Q: The target is the delta subunit of the mitochondrial ATP synthase F(1) complex, and the binder is a 63-residue minibinder.

Target: MAAIRSMSRLLTSRSLSSTAKRCYSEEMNFTFASGNQIFYDGKSVKQVDVPSFSGSFGILPKHVPTLAVLRPGVVSVYENEGAVKKIFVSSGTVTINDDSSVQIIAEEAHPVENIDLSAARDLLSKAQSQLSSAANDQAKAEAEIAIEVGEALVKAAE

Starting design: QGFYGAIPEEKMLEPARKFFKEVDRLFRLYESGEISKEEFFRLYREAWRQFRRDFIEEFIKAQ

This is the structural model for those sequences.
């Protein structure tokens, strides 16, 4: 995805090394960016679990090409050295290419350890109030999205 | 099944393609110097708002 590689350049002045492209069949090239942060920039990883509409699914090397929309939830990244990084996304998309490269673009994303539980609960409460005062179908749908995001955020922070 | 479970995932494929096309267009404008970095991110946030509107529209249709 040319657009996500370009996003990485806009967000960081650090070298956008191409060495990650050398990851053969047992690894995949992974990029994960949000509006103002890059979590992974063409890095080799073992597995990525994503929260999709149909449920959570795991992405391994040689996964079939896929375009999917993410629901609010936690992306889990299994790094080659055994570490697991958990990053909450509010909204996002994932593209899996036939060369085993994977790109996630999120609207907002936060490492789970950085989530303020009290702030997450306040956000959920505000979303619930937004629903009760919704005047039309559009406003109601927006409030229901905000509630689902808030619920997932609280769950991630607990 | 929650809000997100009410929408068939395949209905979001075209909105997702539109979103990626718009982001790619914005990057090309930035690389050519036609827009600044600041303007790129402003328009990028607008692209996310449009994607959210498309998503909500599909949810309302599914009701």
């Amino acid at each position: 995805m040319a657009a996500i590689r370009s996003m990485s350049r806009l967000l960081t002045s650090r070298s956008l090394s191409s060495t990650a492209k050398r990851c053969y069949s047992e690894e995949m090239n992974f990029t994960f960016a949000s509006g103002n942060q890059i979590f992974y920039d063409g890095k080799s990883v073992k597995q990525v679990d994503v929260p999709s509409f149909s449920g959570s699914f795991g992405i391994l090397p040689k996964h079939v090409p896929t375009l999917a929309v993410l629901r609010p939830g936690v992306v889990s990244v299994y790094e080659n050295e055994g570490a697991v990084k958990k990053i909450f996304v509010s909204s996002g998309t994932v593209t899996i290419n036939d060369d085993s490269s994977v790109q996630i673009i999120a609207e907002e994303a936060h490492p789970v350890e950085n989530i303020d539980l009290s702030a997450a609960r306040d956000l959920l409460s505000k979303a619930q109030s937004q629903l009760s005062s919704a005047a039309n179908d559009q406003a109601k749908a927006e409030a229901e999205i905000a509630i689902e995001v808030g619920e997932a955020l609280v769950k991630a922070a607990e | 099944q929650g809000f997100y479970g009410a929408i068939p995932e395949e209905k979001m494929l075209e909105p997702a393609r539109k979103f990626f096309k718009e982001v790619d267009r914005l990057f090309r404008l930035y690389e050519s110097g036609e827009i600044s970095k600041e303007e790129f991110f402003r328009l990028y946030r607008e692209a996310w708002r449009q994607f959210r509107r498309d998503f909500i529209e599909e949810f309302i249709k599914a009701q």

How does this design sit?

A: It lays two helices and an N-terminal loop against the target. The loop's F3 and the second helix's I56 meet a target helix at A141 and I145. The first helix covers target F53 and L67, while binder W48 lies over target G92 and I105 and binder R52 pairs with target E107. All structures and binding effects here are computed, not measured.

Q: What does E9I+I56N do?

A: It is predicted to diminish binding. Binder E9 rested against target F53, and I56 against target A141, E142 and I145. The variant cannot be placed reliably, so its contacts are unknown, but polar asparagine may suit that largely nonpolar patch poorly.

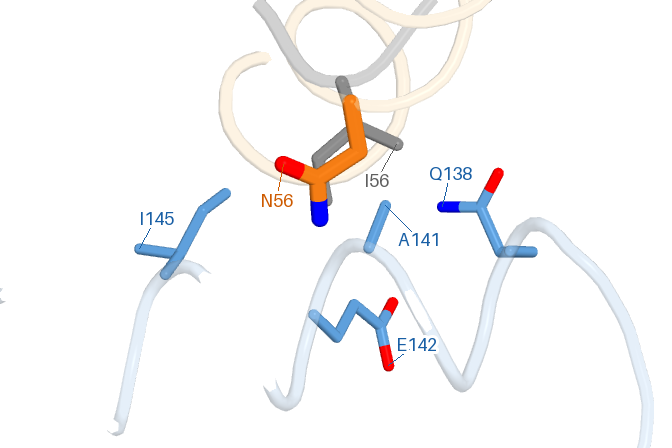
I56N overlaid on the earlier pose, with the old side chain gray, the new one orange, and target Q138, A141, E142 and I145 blue. Throughout, dashed lines are the polar contacts of just the one model drawn; the description keeps to bonds found in a majority of the models.

Q: And F20T, in the first helix?

A: It is predicted to boost binding and becomes the running best. Phenylalanine pressed against target M1, L67, T93 and I105, whereas threonine only grazes M1, L67, T93 and T95. Elsewhere, binder E31 gains a salt bridge to target R9. The ring may have been too bulky here.

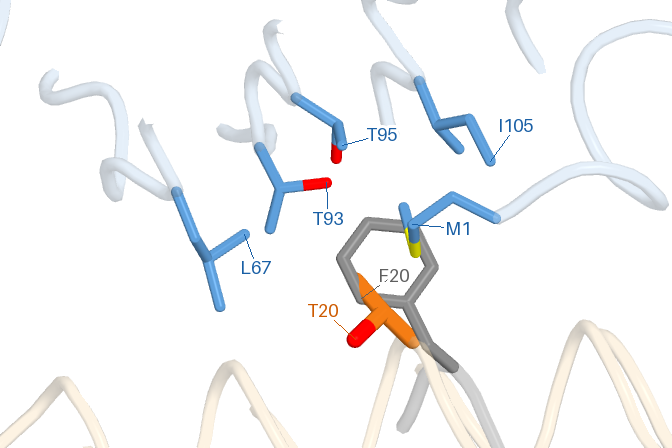
F20T beside target L67, T93, T95 and I105.

Q: How does E9M+D24P+Y30L fare?

A: It is inferior by the score. M9 adds target A68 and V69 to the F53 contact, P24 loses target A3, and L30 trades target L10 for I4. The binder's E31 salt bridge also goes. Proline may disrupt the first helix, though this step does not isolate it.

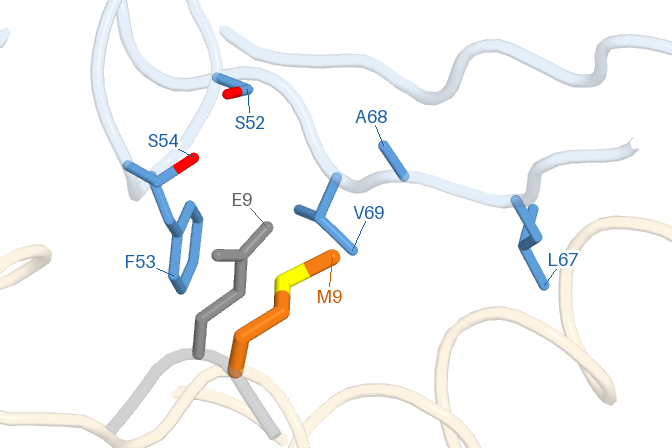
E9M with target F53, A68 and V69.

Q: What about F19V+F40W, one in each helix?

A: The pair is predicted to bind far better, and both mutations carry forward. F19 leaned on target T93, while the smaller V19 just brushes T93 and I105. Position 40 leaves target L10, and tryptophan, whose ring can donate a hydrogen bond, bonds to the backbone of target G35. Binder E9 also gains hydrogen bonds to target S54 and the V69 backbone. Either mutation could be responsible.

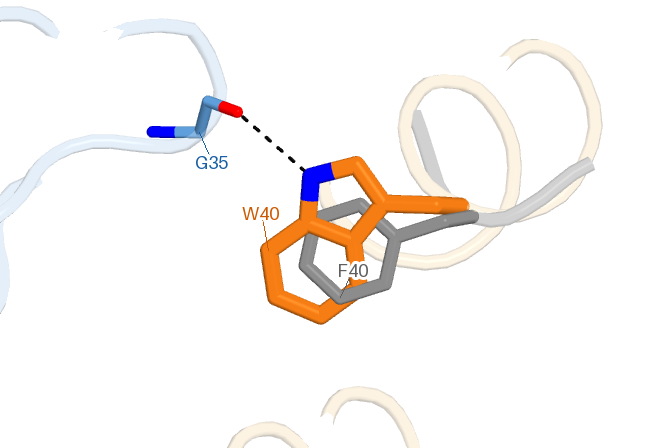
F40W near target G35, with the old binder overlaid on the new pose.

Q: What happens with I7A+E9D+V19S?

A: It is computed to be strongly unfavorable. No dependable pose emerges. Previously, the loop's I7 skimmed target F53, V19 skimmed target T93 and I105, and E9 bonded to target S54 and V69. Aspartate may be too short for those bonds, and the other mutations remove nonpolar surface.

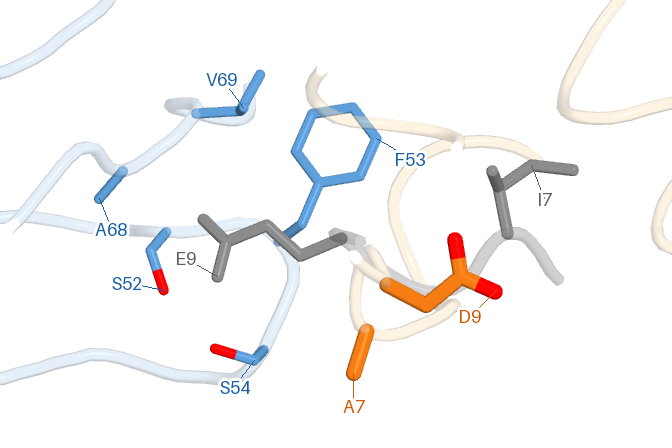
E9D and I7A overlaid on the earlier pose, near target F53, S54 and V69.

Q: And R52V+I56T, in the second helix?

A: This step is predicted to diminish binding. Uncharged V52 cannot keep the salt bridge to target E107. T56 hydrogen-bonds to target Q138 and still meets A141, but gives up E142 and I145. The new bond probably does not repay the lost charge pairing and packing.

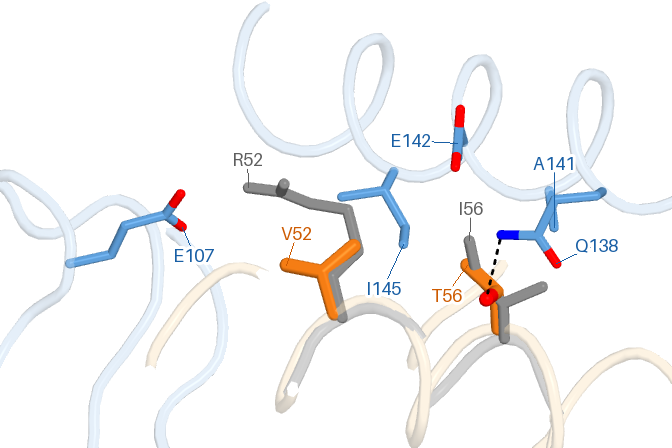
I56T and R52V with target E107, Q138, A141 and I145.

Q: How does F3M+R17L+F59H compare?

A: It is about level by the score, so the running best stands. M3 keeps target A141, E144 and I145 and adds a backbone hydrogen bond to E148. L17 meets target L67 as arginine did, and H59 stays marginal near target E144. Binder E9 loses its bond to target S54, so gains and losses may cancel.

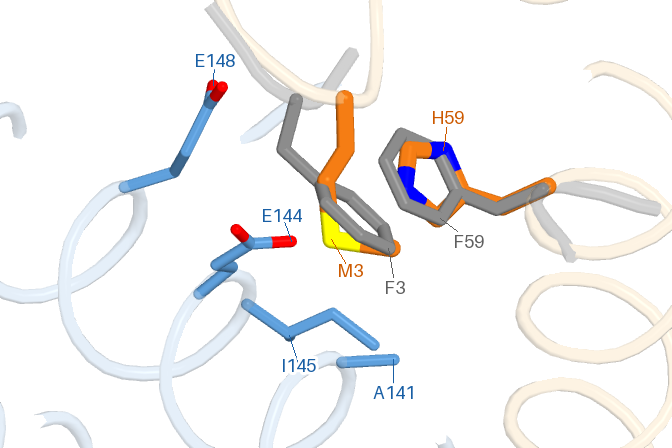
F3M and F59H beside target A141, E144, I145 and E148.

Q: What does E9R+A16L do to the first helix's interface?

A: The variant is predicted to bind far worse. R9 bonds to the backbone of target L67 but abandons F53, S54 and V69. L16 presses into target L67, A68, V69 and T93, where alanine made only light contact. Binder Y4 and M12 also lose target F53. Reversed charge or added bulk may unseat this region.

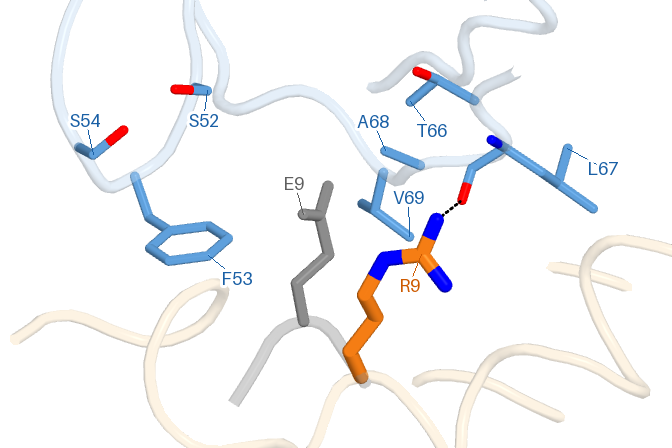
E9R among target F53, S54, L67 and V69.

Q: And Y44K+F59R, both in the second helix?

A: It is computed to be unfavorable. Y44 lay against target G35 and bonded to the backbones of G35 and A106; lysine keeps only the G35 bond. R59 finds no lasting partner, although F59 grazed target E144. Flexible, charged chains seem poor substitutes for these rings.

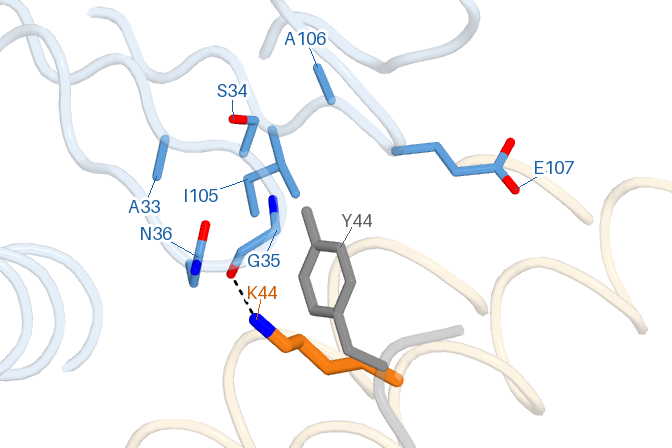
Y44K with target S34, G35, I105 and A106.

Q: What comes of E9G+L13R+I56F?

A: It is far inferior by the score. G9 loses the bonds to target S54 and V69, and R13 loosens leucine's contact with target L67. F56 reaches target D137 but leaves E142 and I145. Glycine may also destabilize the helix, and arginine is an unlikely partner for a nonpolar spot.

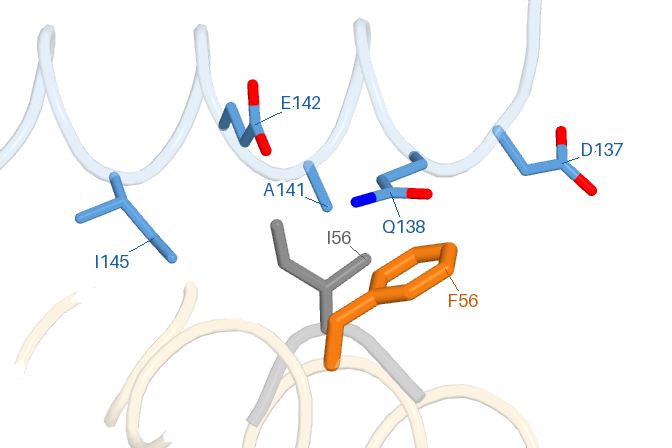
I56F near target D137, Q138, A141 and I145.

Q: How about E9R+M12D+Y44N?

A: It is predicted to diminish binding greatly. The binder shifts, R9 retains only target F53, and D12 loses methionine's hold on target F53 and V69. N44 keeps the backbone bond to target A106 but not to G35. A carboxylate facing that hydrophobic patch is one plausible cost.

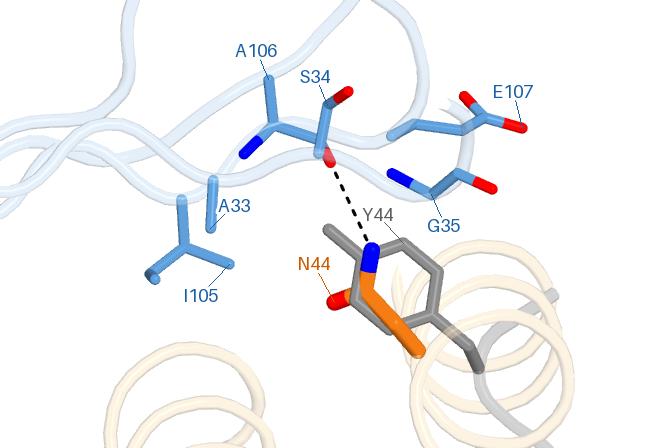
Y44N beside target G35, I105 and A106.

Q: What does W40T+W48M+F59Y do along the second helix?

A: It is computed to be favorable and becomes the running best. T40 gives up the bond to target G35. M48 keeps target A106 and E107 but releases S91, G92 and I105. Y59 now rests on target A141 and hydrogen-bonds to E144, as its added hydroxyl allows. Binder V19 and F27 settle against target I105 and A33, respectively. Shedding bulk may improve the fit, but no single mutation can be credited.

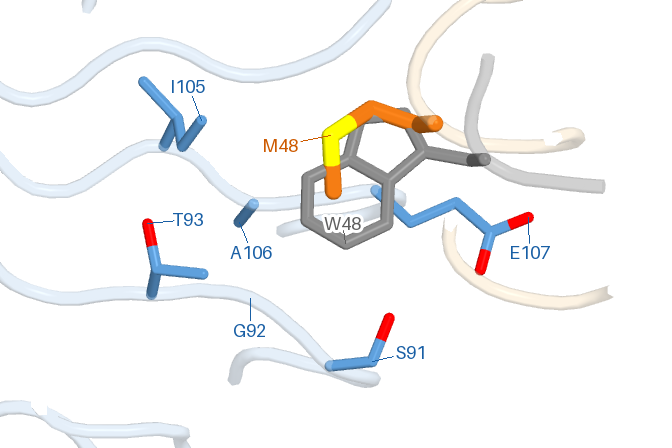
W48M with target G92, I105, A106 and E107.

Q: And E31R+F55M?

A: It is superior by the score, and both mutations carry forward. In the first helix, E31 only brushed target M7, whereas R31 forms a salt bridge with target D41. In the second, position 55 moves from target F53 to V69, which binder Y4 and F51 now also meet. The charge pair, the repacking or both could explain the gain.

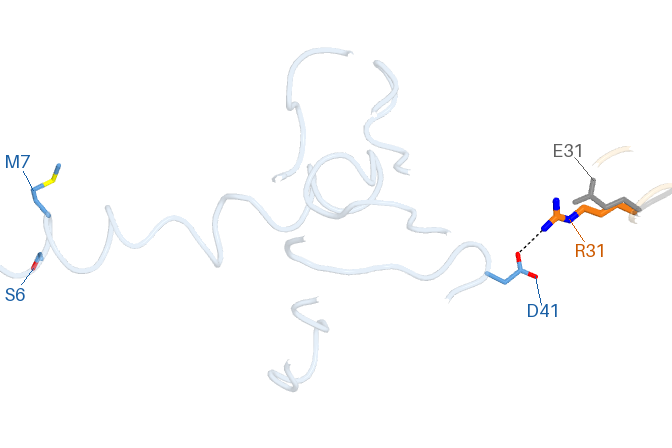
E31R with target S6, M7 and D41.

Q: What about T20V+E46K?

A: Predicted binding is essentially unchanged, so neither is kept. Valine replaces threonine's hydrogen bond to target T93 with nonpolar contact, and position 46 has no stable partner either way. Together with F20T, this suggests that small size matters more than the hydroxyl at position 20.

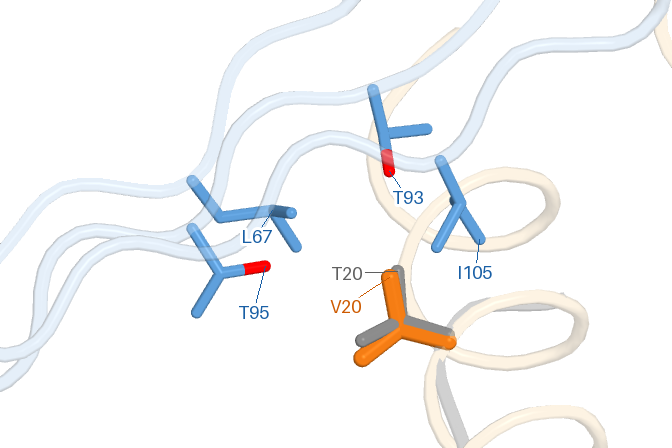
T20V beside target L67, T93, T95 and I105.

Q: How does V19F fare alone?

A: It is predicted to bind far worse. The ring adds target T93 to valine's I105 contact, but binder Y4 and M12 swap target V69 for F53, and binder F51 loses target G92. Bulk here apparently disturbs the wider fit, which suggests that F19V contributed to the earlier paired gain.

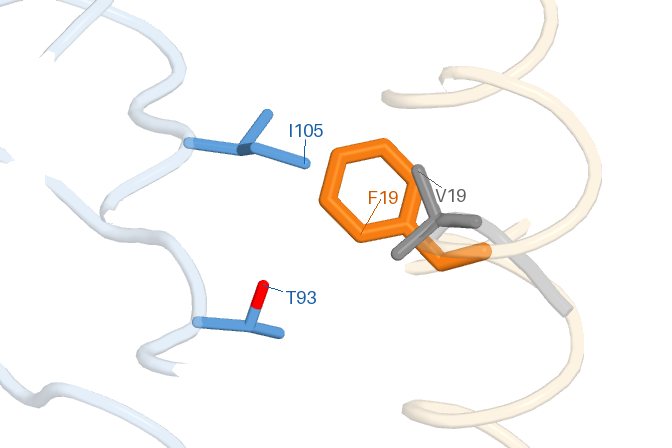
V19F against target T93 and I105.

Q: And Y44F+M48Y?

A: This step is computed to be unfavorable. Lacking the hydroxyl, F44 loses the bonds to the backbones of target A33 and A106. Y48 reaches further than methionine, bonding to target T93 and the I105 backbone, but binder F51 loses target G92 and T93, and binder V19 loses target I105. Either the missing hydroxyl or crowding by the new ring may be responsible.

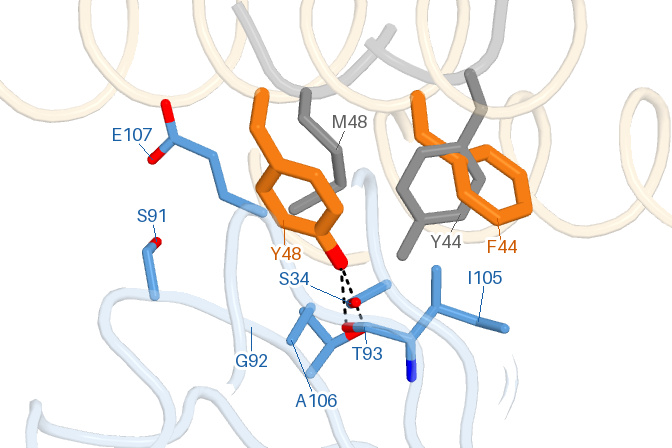
Y44F and M48Y with target S34, T93, I105 and A106.

Q: What does F3M do by itself?

A: It is predicted to diminish binding. Methionine keeps target I145 and the backbone bond to E148 but loses A141 and E144, and binder I56 also loses target A141. Methionine held those contacts in the earlier, neutral combination, so the ring's advantage seems to depend on its surroundings.

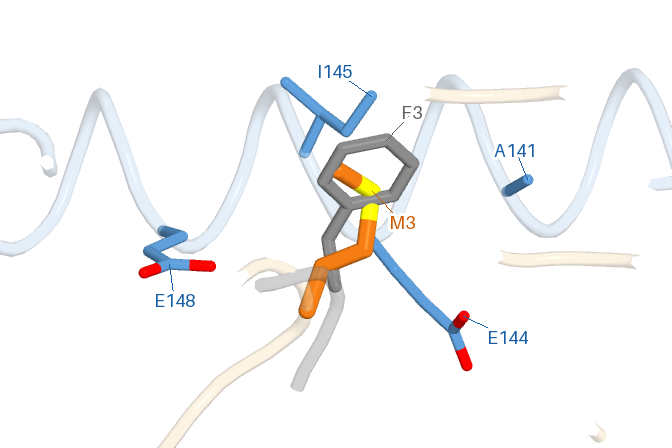
F3M near target A141, E144, I145 and E148.

Q: And R17M, in the first helix?

A: It is computed to be roughly neutral, and the running best stays. Methionine sits more firmly on target L67 than arginine did, but binder R31 loses its salt bridge to target D41. The effects may offset each other.

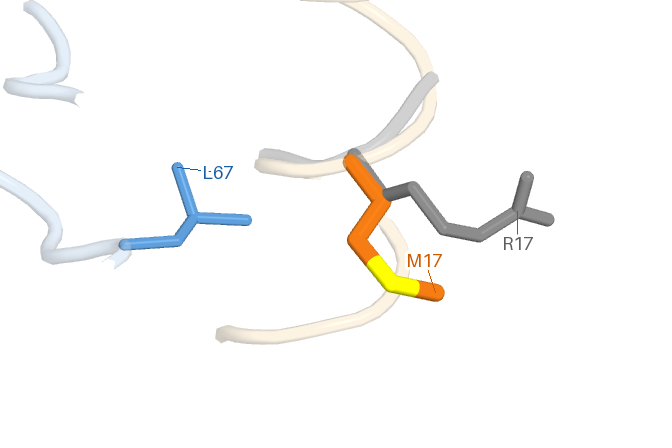
R17M beside target L67.

Q: Which design is best overall?

A: The one carrying F19V+F20T+E31R+F40T+W48M+F55M+F59Y, which has a confidently modelled interface and is predicted to bind far better than the start.

Its sequence: QGFYGAIPEEKMLEPARKVTKEVDRLFRLYRSGEISKEETFRLYREAMRQFRRDMIEEYIKAQ

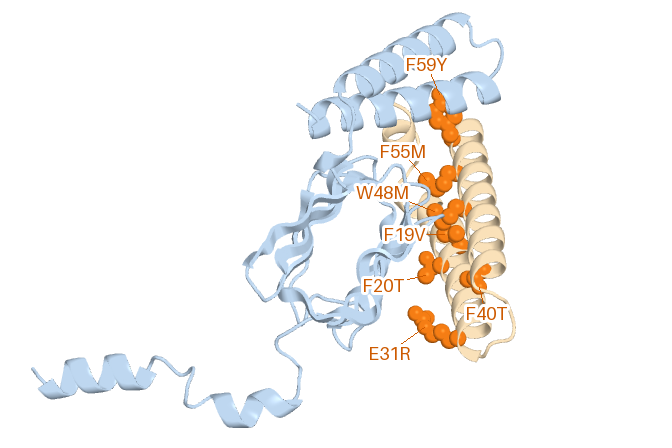
The final complex, with the target pale blue, the binder pale orange, and side chains that differ from the start as orange spheres.

Q: What does this target want from a binder?

A: Most clearly, the predictions favor small side chains at binder positions 19 and 20, facing target T93 and I105. Phenylalanine at either touches more of the target yet is computed to bind worse. A ring is favored at position 3 in the best design, against target A141, E144 and I145.

The other preferences rest on combined mutations and are less certain. They include hydrophobic I56 on the target helix, and M12 and M55 around target V69. Tyrosines at 44 and 59 combine packing with hydrogen bonds, flexible M48 lies by target A106, and arginines at 31 and 52 pair with target D41 and E107, respectively.

The predictions argue against polar or bulky residues at 56, negative charge at 12, proline within the first helix and replacing Y44. Every step replacing binder E9 also fares worse, though none isolates it. Overall, they favor side chains that fit their own patch without displacing their neighbors.